Our target was a bacterial DUF6922 domain-containing protein: MKKTMKLPRSLKPIFWSNNLNHLNIYKNKNYIIHQILIYGTMVDIRWLFKTYSKKEIIGVFVNKPSKNYPAEVYHFIKNYLLNLKNLELEADKYVTSVSGPVRQRASRSF

Our starting binder was a nanobody, numbered here sequentially along its chain: QLQLVESGGGLVQPGGSLRLSCEASGFTSGNRFEGWYRQAPGKQRELVAYIYYGEVPVYADSVKGRFTISRDNAKNTVYLQMNSLRPEDTAIYYCAKLLRYPGGKLSRYWGKGTPVTVSS

This is the structural model for those sequences.
């Protein structure tokens, strides 16, 4: 496993409010994990699993929830990426606003 | 602007089959999620099937083994093949896409829905 302290520049688009050089993989672990899980590409997700152990990623996801997930992303991350299908979690601690489907409504509200 | 148009719904007997189509027009770059929800009368909408990043098909347990999602990239169309239909599959089926824009922003788009009725 490579021991790089710096985040790859390919992650820049998902850390909008932060200079990438100011992020630390140890100090900002919770933030980095959630941002990549929510907004990352599959390449970014692979980097995440090379940088942190699966146990660390699951620990952050389960014990430090972030209420910024679209419902579909939460479903995929929990049930398929992290294999937590059988673990009961409080979805409302992760998923942003959920309304029932209507016709074409505010589809770019994120 | 992205528009999603569903087709292929209708009335079918139990055990029958239908193929739903969702054609997208307009800007379609950055598909993070594309798939199908459904909503039966008096119930909340539920995920049915989706393709994550155009690569990973995922199904609700209630439809696994009976429904197949696929995509035709050239036609910008997502299909839901529904086999062995049951009365409990009766719902309005909605196509949805979650697009990832430059800068990581996400936007969700919905079709108008196509009704499916499974009844003798």
């Amino acid at each position: 496993m490579k021991k790089t302290m710096k985040l790859p520049r390919s992650l820049k688009p998902i850390f909008w409010s932060n200079n990438l050089n100011h992020l630390n993989i140890y100090k900002n672990k919770n933030y980095i994990i959630h941002q990549i899980l929510i907004y990352g590409t599959m390449v970014d997700i692979r980097w995440l699993f090379k940088t942190y152990s699966k146990k660390e990623i699951i620990g952050v996801f389960v014990n430090k929830p972030s209420k910024n997930y679209p419902a579909e992303v939460y479903h995929f991350i929990k049930n398929y990426l992290l294999n937590l299908k059988n673990l009961e979690l409080e979805a409302d601690k992760y998923v942003t606003s959920v309304s029932g489907p209507v016709r074409q409504r505010a589809s770019r509200s994120f | 602007q992205l528009q999603l148009v569903e087709s292929g719904g209708g009335l079918v007997q139990p055990g029958g089959s239908l193929r739903l189509s969702c054609e997208a027009s307009g800007f379609t770059s950055g598909n993070r999620f594309e798939g199908w929800y459904r909503q039966a009368p008096g119930k909340q909408r539920e995920l049915v099937a989706y393709i994550y990043y155009g690569e990973v098909p995922v199904y609700a347990d209630s439809v696994k083994g009976r429904f197949t999602i696929s995509r035709d990239n050239a036609k910008n169309t997502v299909y839901l093949q529904m086999n062995s239909l049951r009365p409990e599959d009766t719902a309005i089926y909605y196509c949805a896409k979650l697009l990832r824009y430059p800068g990581g922003k996400l936007s969700r788009y919905w079709g108008k829905g196509t009704p499916v009725t499974v009844s003798s």

The site was largely helical. On one side, the target's Tyr39 and its neighbours offered backbone hydrogen bonds to all three CDR loops. On the other, the target's Pro70, Glu72, His75, Phe76 and Tyr80 presented a surface of rings with one acidic group, met by both loop and framework residues. Every structure and every change in binding that follows was computed, and none was measured. We compared each mutant with the parent sequence, meaning the best design up to that point.

Gly103Val, in CDR3, was predicted to preserve the affinity of the parent sequence. The glycine backbone had hydrogen-bonded to the target's Trp16. Valine lay against that ring instead, in a shifted pose, so one kind of contact may have paid for the other.

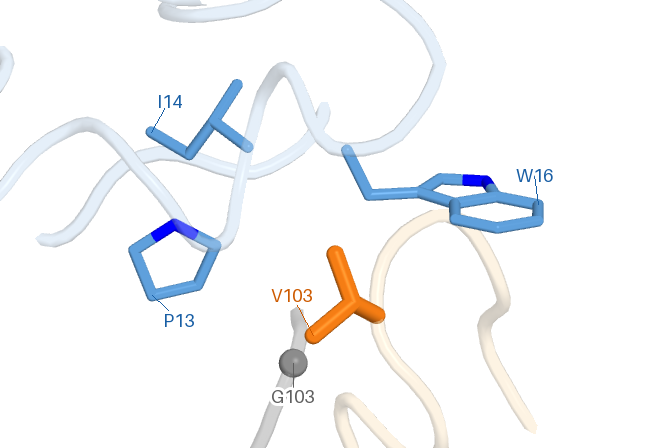
Gly103Val, with the old residue in gray, the new one in orange, and the target's Pro13, Ile14 and Trp16 in blue. Here and below, any dashes link polar atoms that lie close in one sampled model; the text goes by what most predictions agree on, which may be fewer bonds.

For Leu98Gln, also in CDR3, predicted affinity was severely compromised. Leucine had rested on the target's Pro70, and with glutamine the binder could not be placed reliably. A polar amide was probably a poor partner for the nonpolar proline ring.

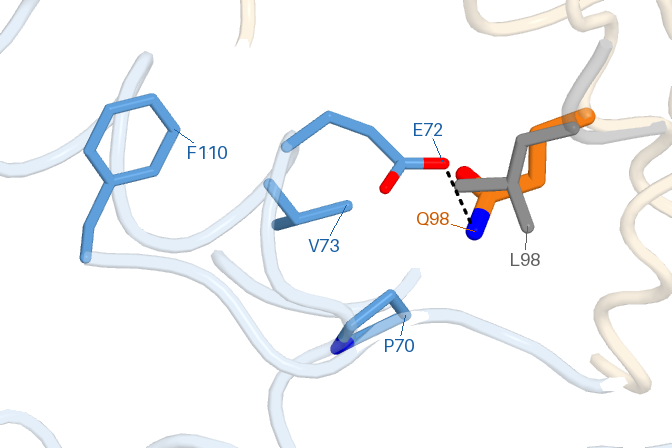
Leu98Gln beside the target's Pro70, Glu72 and Val73.

Owing to Arg32Val+Arg100Leu, the modelled complex weakened sharply. In CDR1, Arg32 had hydrogen-bonded to the target backbone at Leu37 and Ile38 and leaned on Tyr39, whose backbone also bonded to Arg100 of CDR3. The mutant gave no trustworthy pose, and this pair alone could not tell us which mutation was responsible.

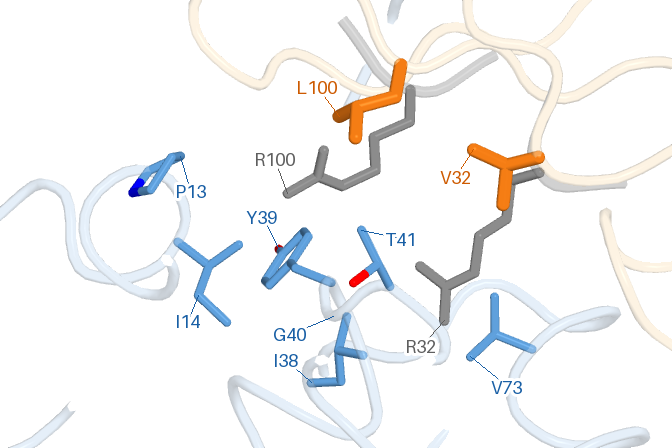
Arg32Val+Arg100Leu laid onto the parent's pose, near the target's Ile38, Tyr39 and Gly40.

The model suggested that Tyr53Arg, in CDR2, left affinity about where it was. Like tyrosine, arginine bonded to the backbone of the target's Gly40 and lay against Thr41 and Met42. A long side chain with a hydrogen-bond donor apparently served as well as the phenol.

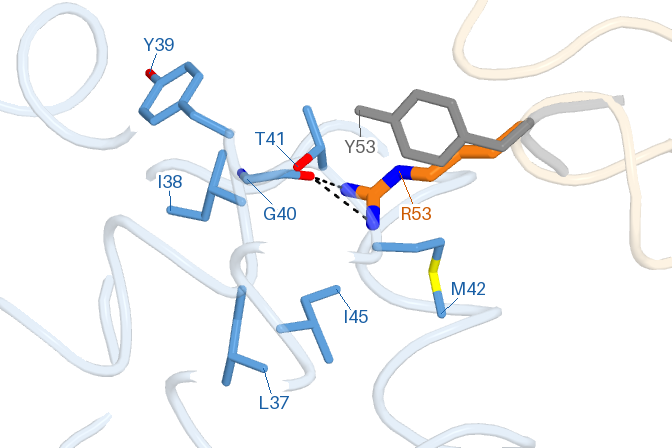
Tyr53Arg with the target's Gly40, Thr41 and Met42.

Arg108Phe, in CDR3, was predicted to reduce affinity. Arginine had lain along the target's Glu72 and formed a salt bridge with it. The mutant's pose was uncertain, but an uncharged ring could not supply that pairing, which may explain the loss.

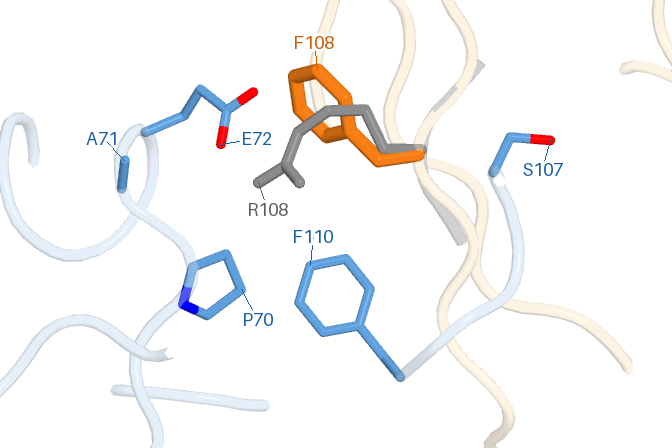
Arg108Phe laid onto the parent's pose, near the target's Pro70, Glu72 and Phe110.

For Ser107Gly, computed affinity was essentially unaltered. This CDR3 serine had no consistent partner, and glycine only grazed the target loop from Val98 to Gly100, so there seemed little to lose.

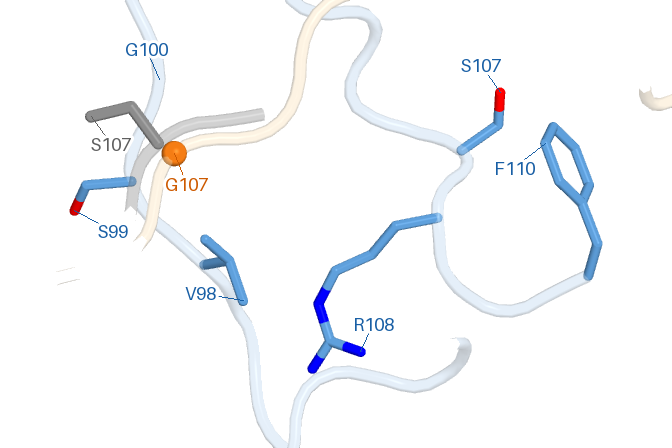
The binder's Ser107Gly beside the target's Val98, Ser99 and Gly100.

With Tyr50Asn+Ser107Ile, the modelled complex held about as well as before. Tyr50, in CDR2, had packed against the target's His75 and Phe76, hydrogen-bonding to the first and to the backbone of the second. Asparagine kept none of this, and isoleucine merely brushed the target's Val98 and Gly100. The pose shifted, however, bringing the binder's Tyr53 onto the target's Ile45 and Phe76, which perhaps compensated.

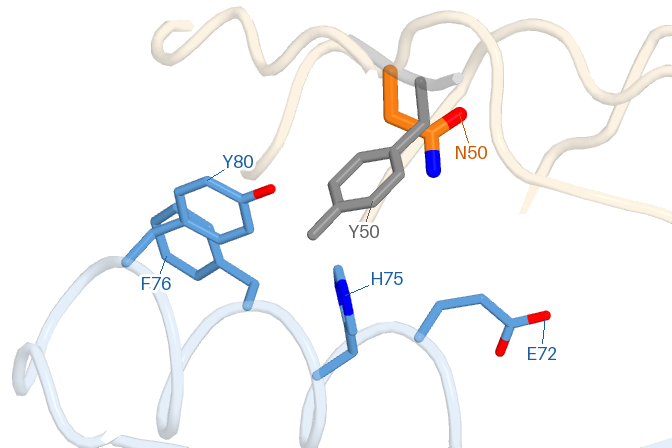
Tyr50Asn facing the target's His75, Phe76 and Tyr80.

The model suggested that Arg108Thr left affinity lower than before. Threonine is short and neutral, and no dependable pose emerged. Two very different replacements had now fallen short, pointing to arginine's salt bridge with the target's Glu72 as the likely thing missing.

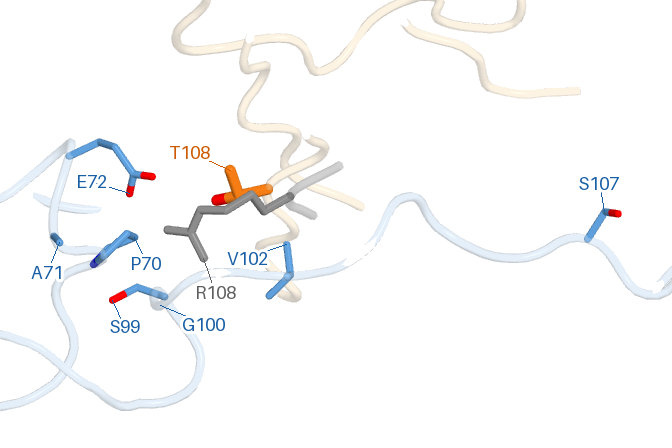
The binder's Arg108Thr near the target's Pro70, Glu72 and Ser99.

Arg100Phe was predicted to preserve affinity. The hydrogen bond to the backbone of the target's Tyr39 gave way to packing against that residue as the binder shifted. Aromatic contact plausibly made up for the polar one.

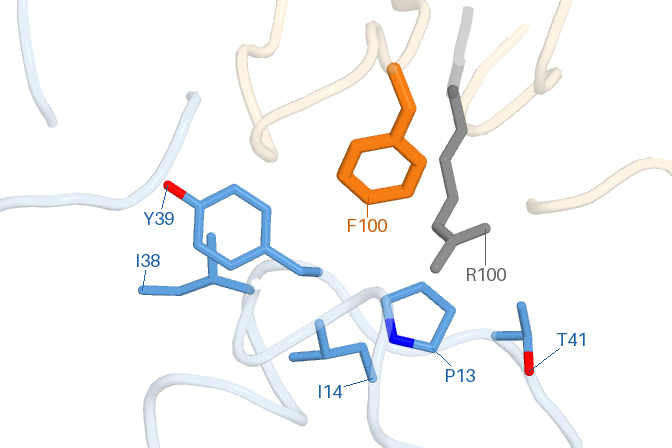
Arg100Phe beside the target's Ile38 and Tyr39.

For Gly103Phe, expected affinity was again little altered. Phenylalanine kept the backbone hydrogen bond to the target's Trp16 and added packing against it. The extra contact brought no evident benefit, and the starting design remained the parent sequence.

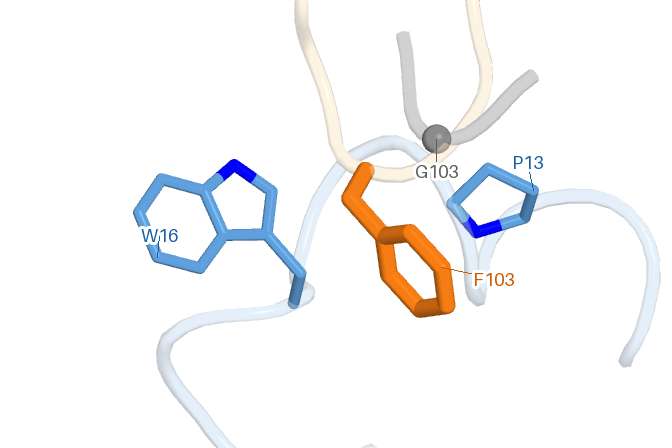
Gly103Phe with the target's Pro13 and Trp16.

Owing to Arg32Val alone, the modelled complex strengthened greatly, and this mutant became the parent sequence. Valine gave up arginine's bonds to the target backbone and its contact with Tyr39, and only skimmed the target's Val73. Meanwhile, the binder's Tyr52 gained packing on Val73, and its Arg100 on Tyr39. Removing a bulky, charged side chain may have let these neighbours settle. The result also cast suspicion on Arg100Leu in the earlier pair, at least in combination with Val32.

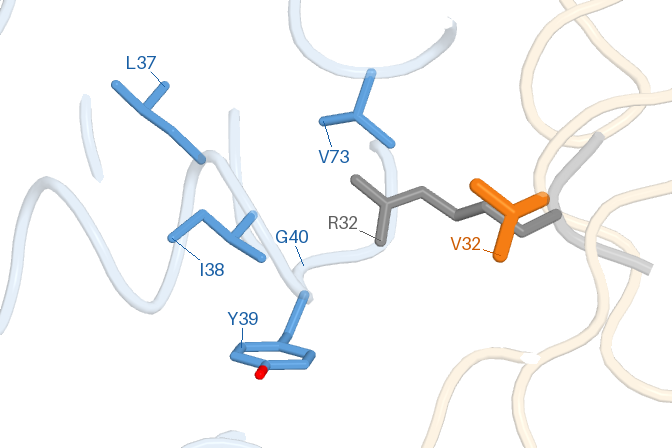
Arg32Val among the target's Leu37, Ile38, Tyr39 and Val73.

The model suggested that Tyr52Leu, in CDR2, left affinity far below that of the new parent sequence. Tyrosine had spanned the target's Met42, Val73 and Phe76, whereas the leucine mutant found no convincing placement. Hydrophobic character alone seemed insufficient, perhaps because this patch needed the reach and flat face of a ring.

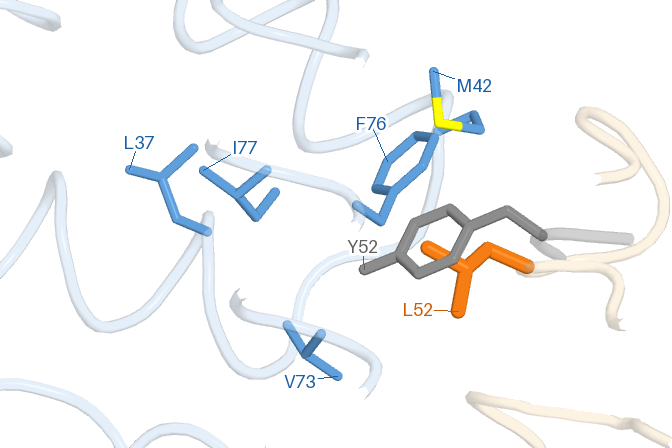
Tyr52Leu with the target's Met42, Val73 and Phe76.

Tyr50Leu was predicted to reduce affinity steeply. The hydrogen bonds and packing with the target's His75 and Phe76 disappeared, the pose moved, and the binder's Tyr52 left the target's Met42 and Val73. Asparagine had been tolerated here, though in another parent and alongside a second mutation. The cost of losing Tyr50 may therefore have depended on how the rest of the interface rearranged.

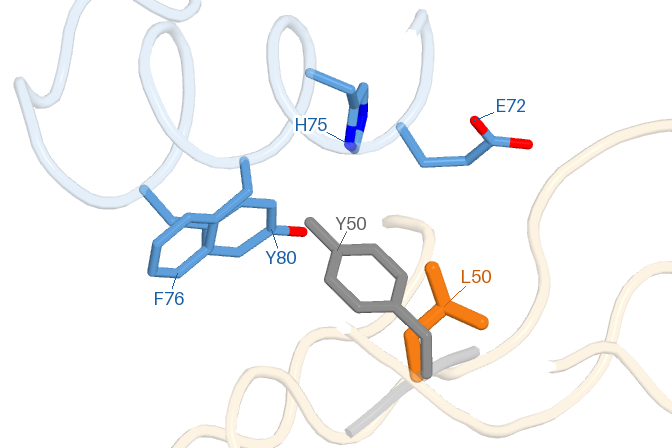
Tyr50Leu facing the target's Glu72, His75 and Phe76.

For Leu106Asp, in CDR3, predicted affinity improved, and the mutation was carried forward. Leucine had packed against the target's Tyr39 and Pro70, while aspartate made only glancing contact with Pro70 and the target loop from Val98 to Gly100. These contacts did not explain the gain.

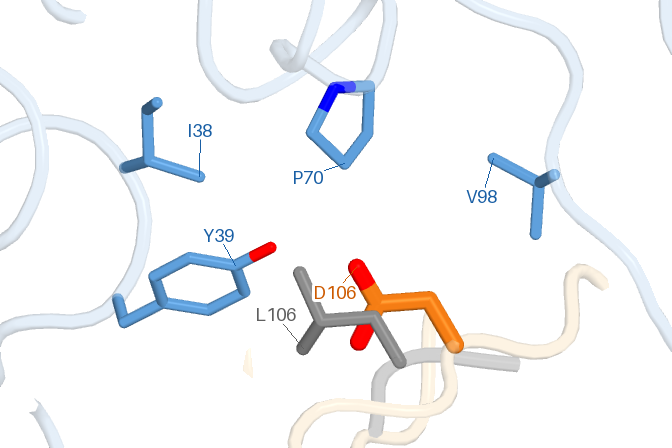
Leu106Asp near the target's Tyr39, Pro70 and Val98.

Owing to Pro57Ile+Asp106Phe, the modelled complex strengthened, giving a new parent sequence. Where aspartate had hardly reached the target, phenylalanine nestled against its Ile38, Tyr39, Pro70 and Val98, a nonpolar cluster well suited to a large ring. The binder's Arg108 also gained a backbone-to-backbone hydrogen bond with the target's Ser99. Position 57, in CDR2, made no lasting contact before or after, but replacing a proline can change a loop's shape, so neither mutation could take sole credit.

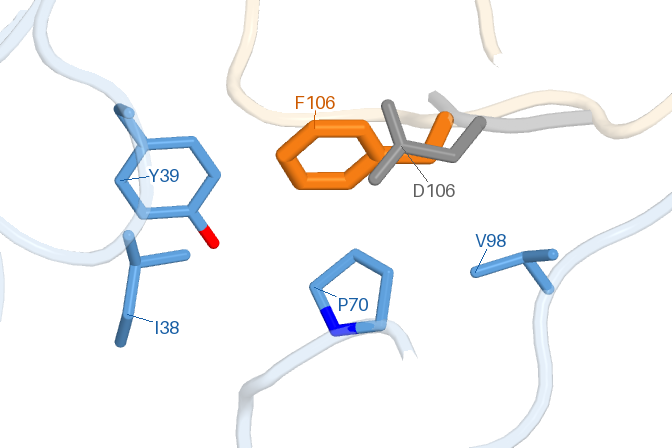
Asp106Phe among the target's Ile38, Tyr39, Pro70 and Val98.

The model suggested that Tyr52Gly left affinity far lower than before. With no side chain, position 52 lost its hold on the target's Met42, Val73 and Phe76. The binder's Phe33 and Tyr53 picked up contacts on that patch, but apparently could not stand in for the missing ring.

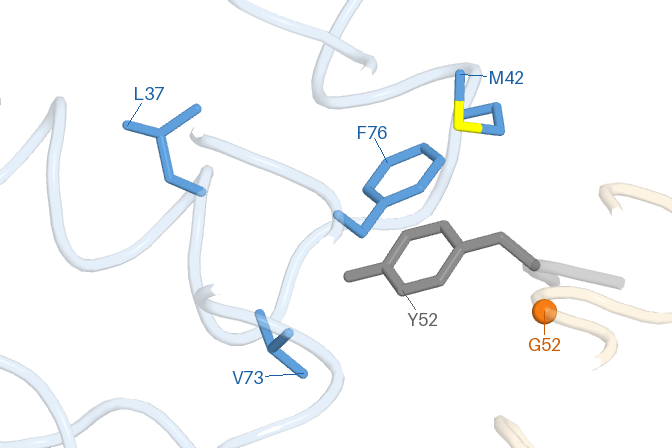
Tyr52Gly with the target's Met42, Val73 and Phe76.

Arg100Val was predicted to preserve affinity, and the parent sequence was kept. Arginine had rested on the target's Tyr39, which valine scarcely reached. With both phenylalanine and valine tolerated, the positive charge looked dispensable, and the contacts left the earlier loss with Arg32Val+Arg100Leu unexplained.

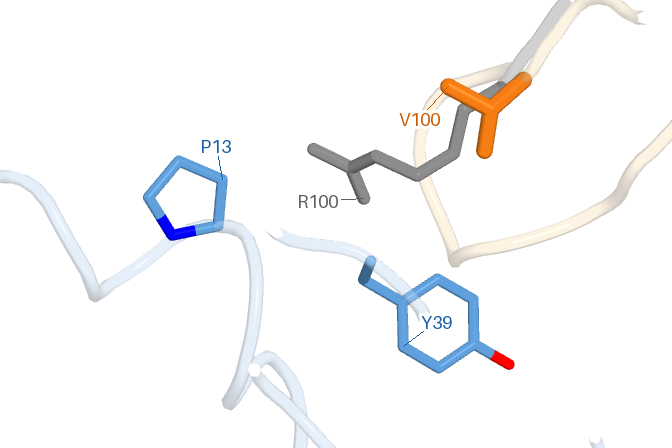
Arg100Val beside the target's Pro13 and Tyr39.

For Phe33Leu, in CDR1, computed affinity was about the same, and the mutation was not carried forward. Both side chains lay against the target's Glu72, suggesting that this contact did not require a ring. The binder's Leu47 lost touch with the target's His75 at no apparent cost.

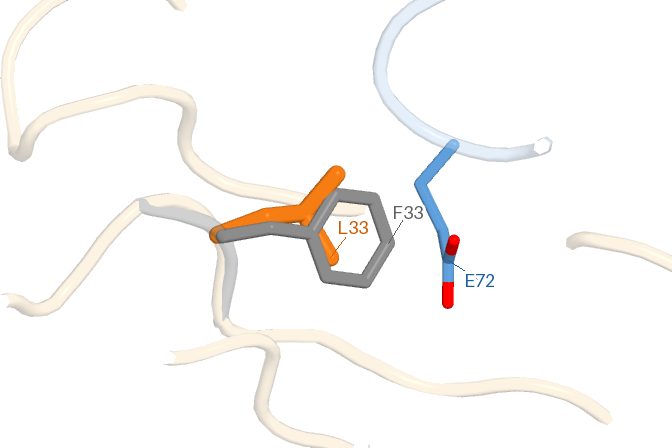
Phe33Leu against the target's Glu72.

The best design overall carried Arg32Val+Pro57Ile+Leu106Phe relative to the start. It had a confidently modelled interface and was predicted to bind far better than the starting nanobody.

Its sequence was: QLQLVESGGGLVQPGGSLRLSCEASGFTSGNVFEGWYRQAPGKQRELVAYIYYGEVIVYADSVKGRFTISRDNAKNTVYLQMNSLRPEDTAIYYCAKLLRYPGGKFSRYWGKGTPVTVSS

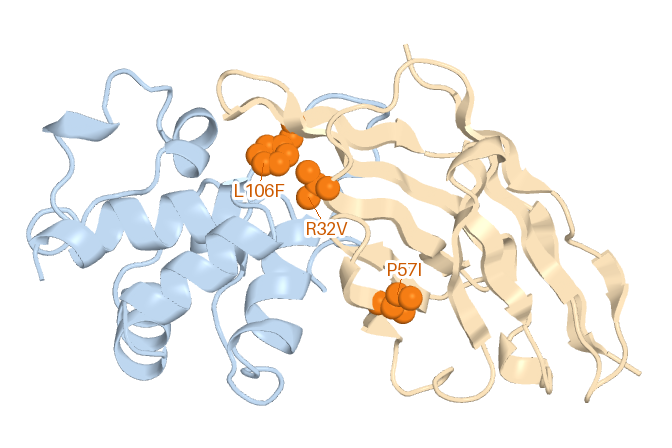
The whole final complex, with the target in pale blue, the binder in pale orange, and the side chains that differ from the start as orange spheres.

So what did this target want from a binder? The predictions favored aromatic side chains in CDR2, with Tyr52 across the target's Met42, Val73 and Phe76, and Tyr50 packing and hydrogen-bonding at the target's His75. In CDR3, they favored a nonpolar Leu98 on the target's Pro70 and a positively charged Arg108 opposite its Glu72. They preferred a small valine to arginine at binder position 32, and they favored Phe106 in the cluster around the target's Tyr39 and Pro70, although that was tested only together with Ile57, and aspartate also outranked leucine there.

Binder positions 33, 53, 103 and 107 accepted the replacements tried, as did position 100 when changed alone. The changes to avoid, by these predictions, were shrinking Tyr52, putting leucine at 50, making 98 polar, removing the charge at 108, and pairing Leu100 with Val32.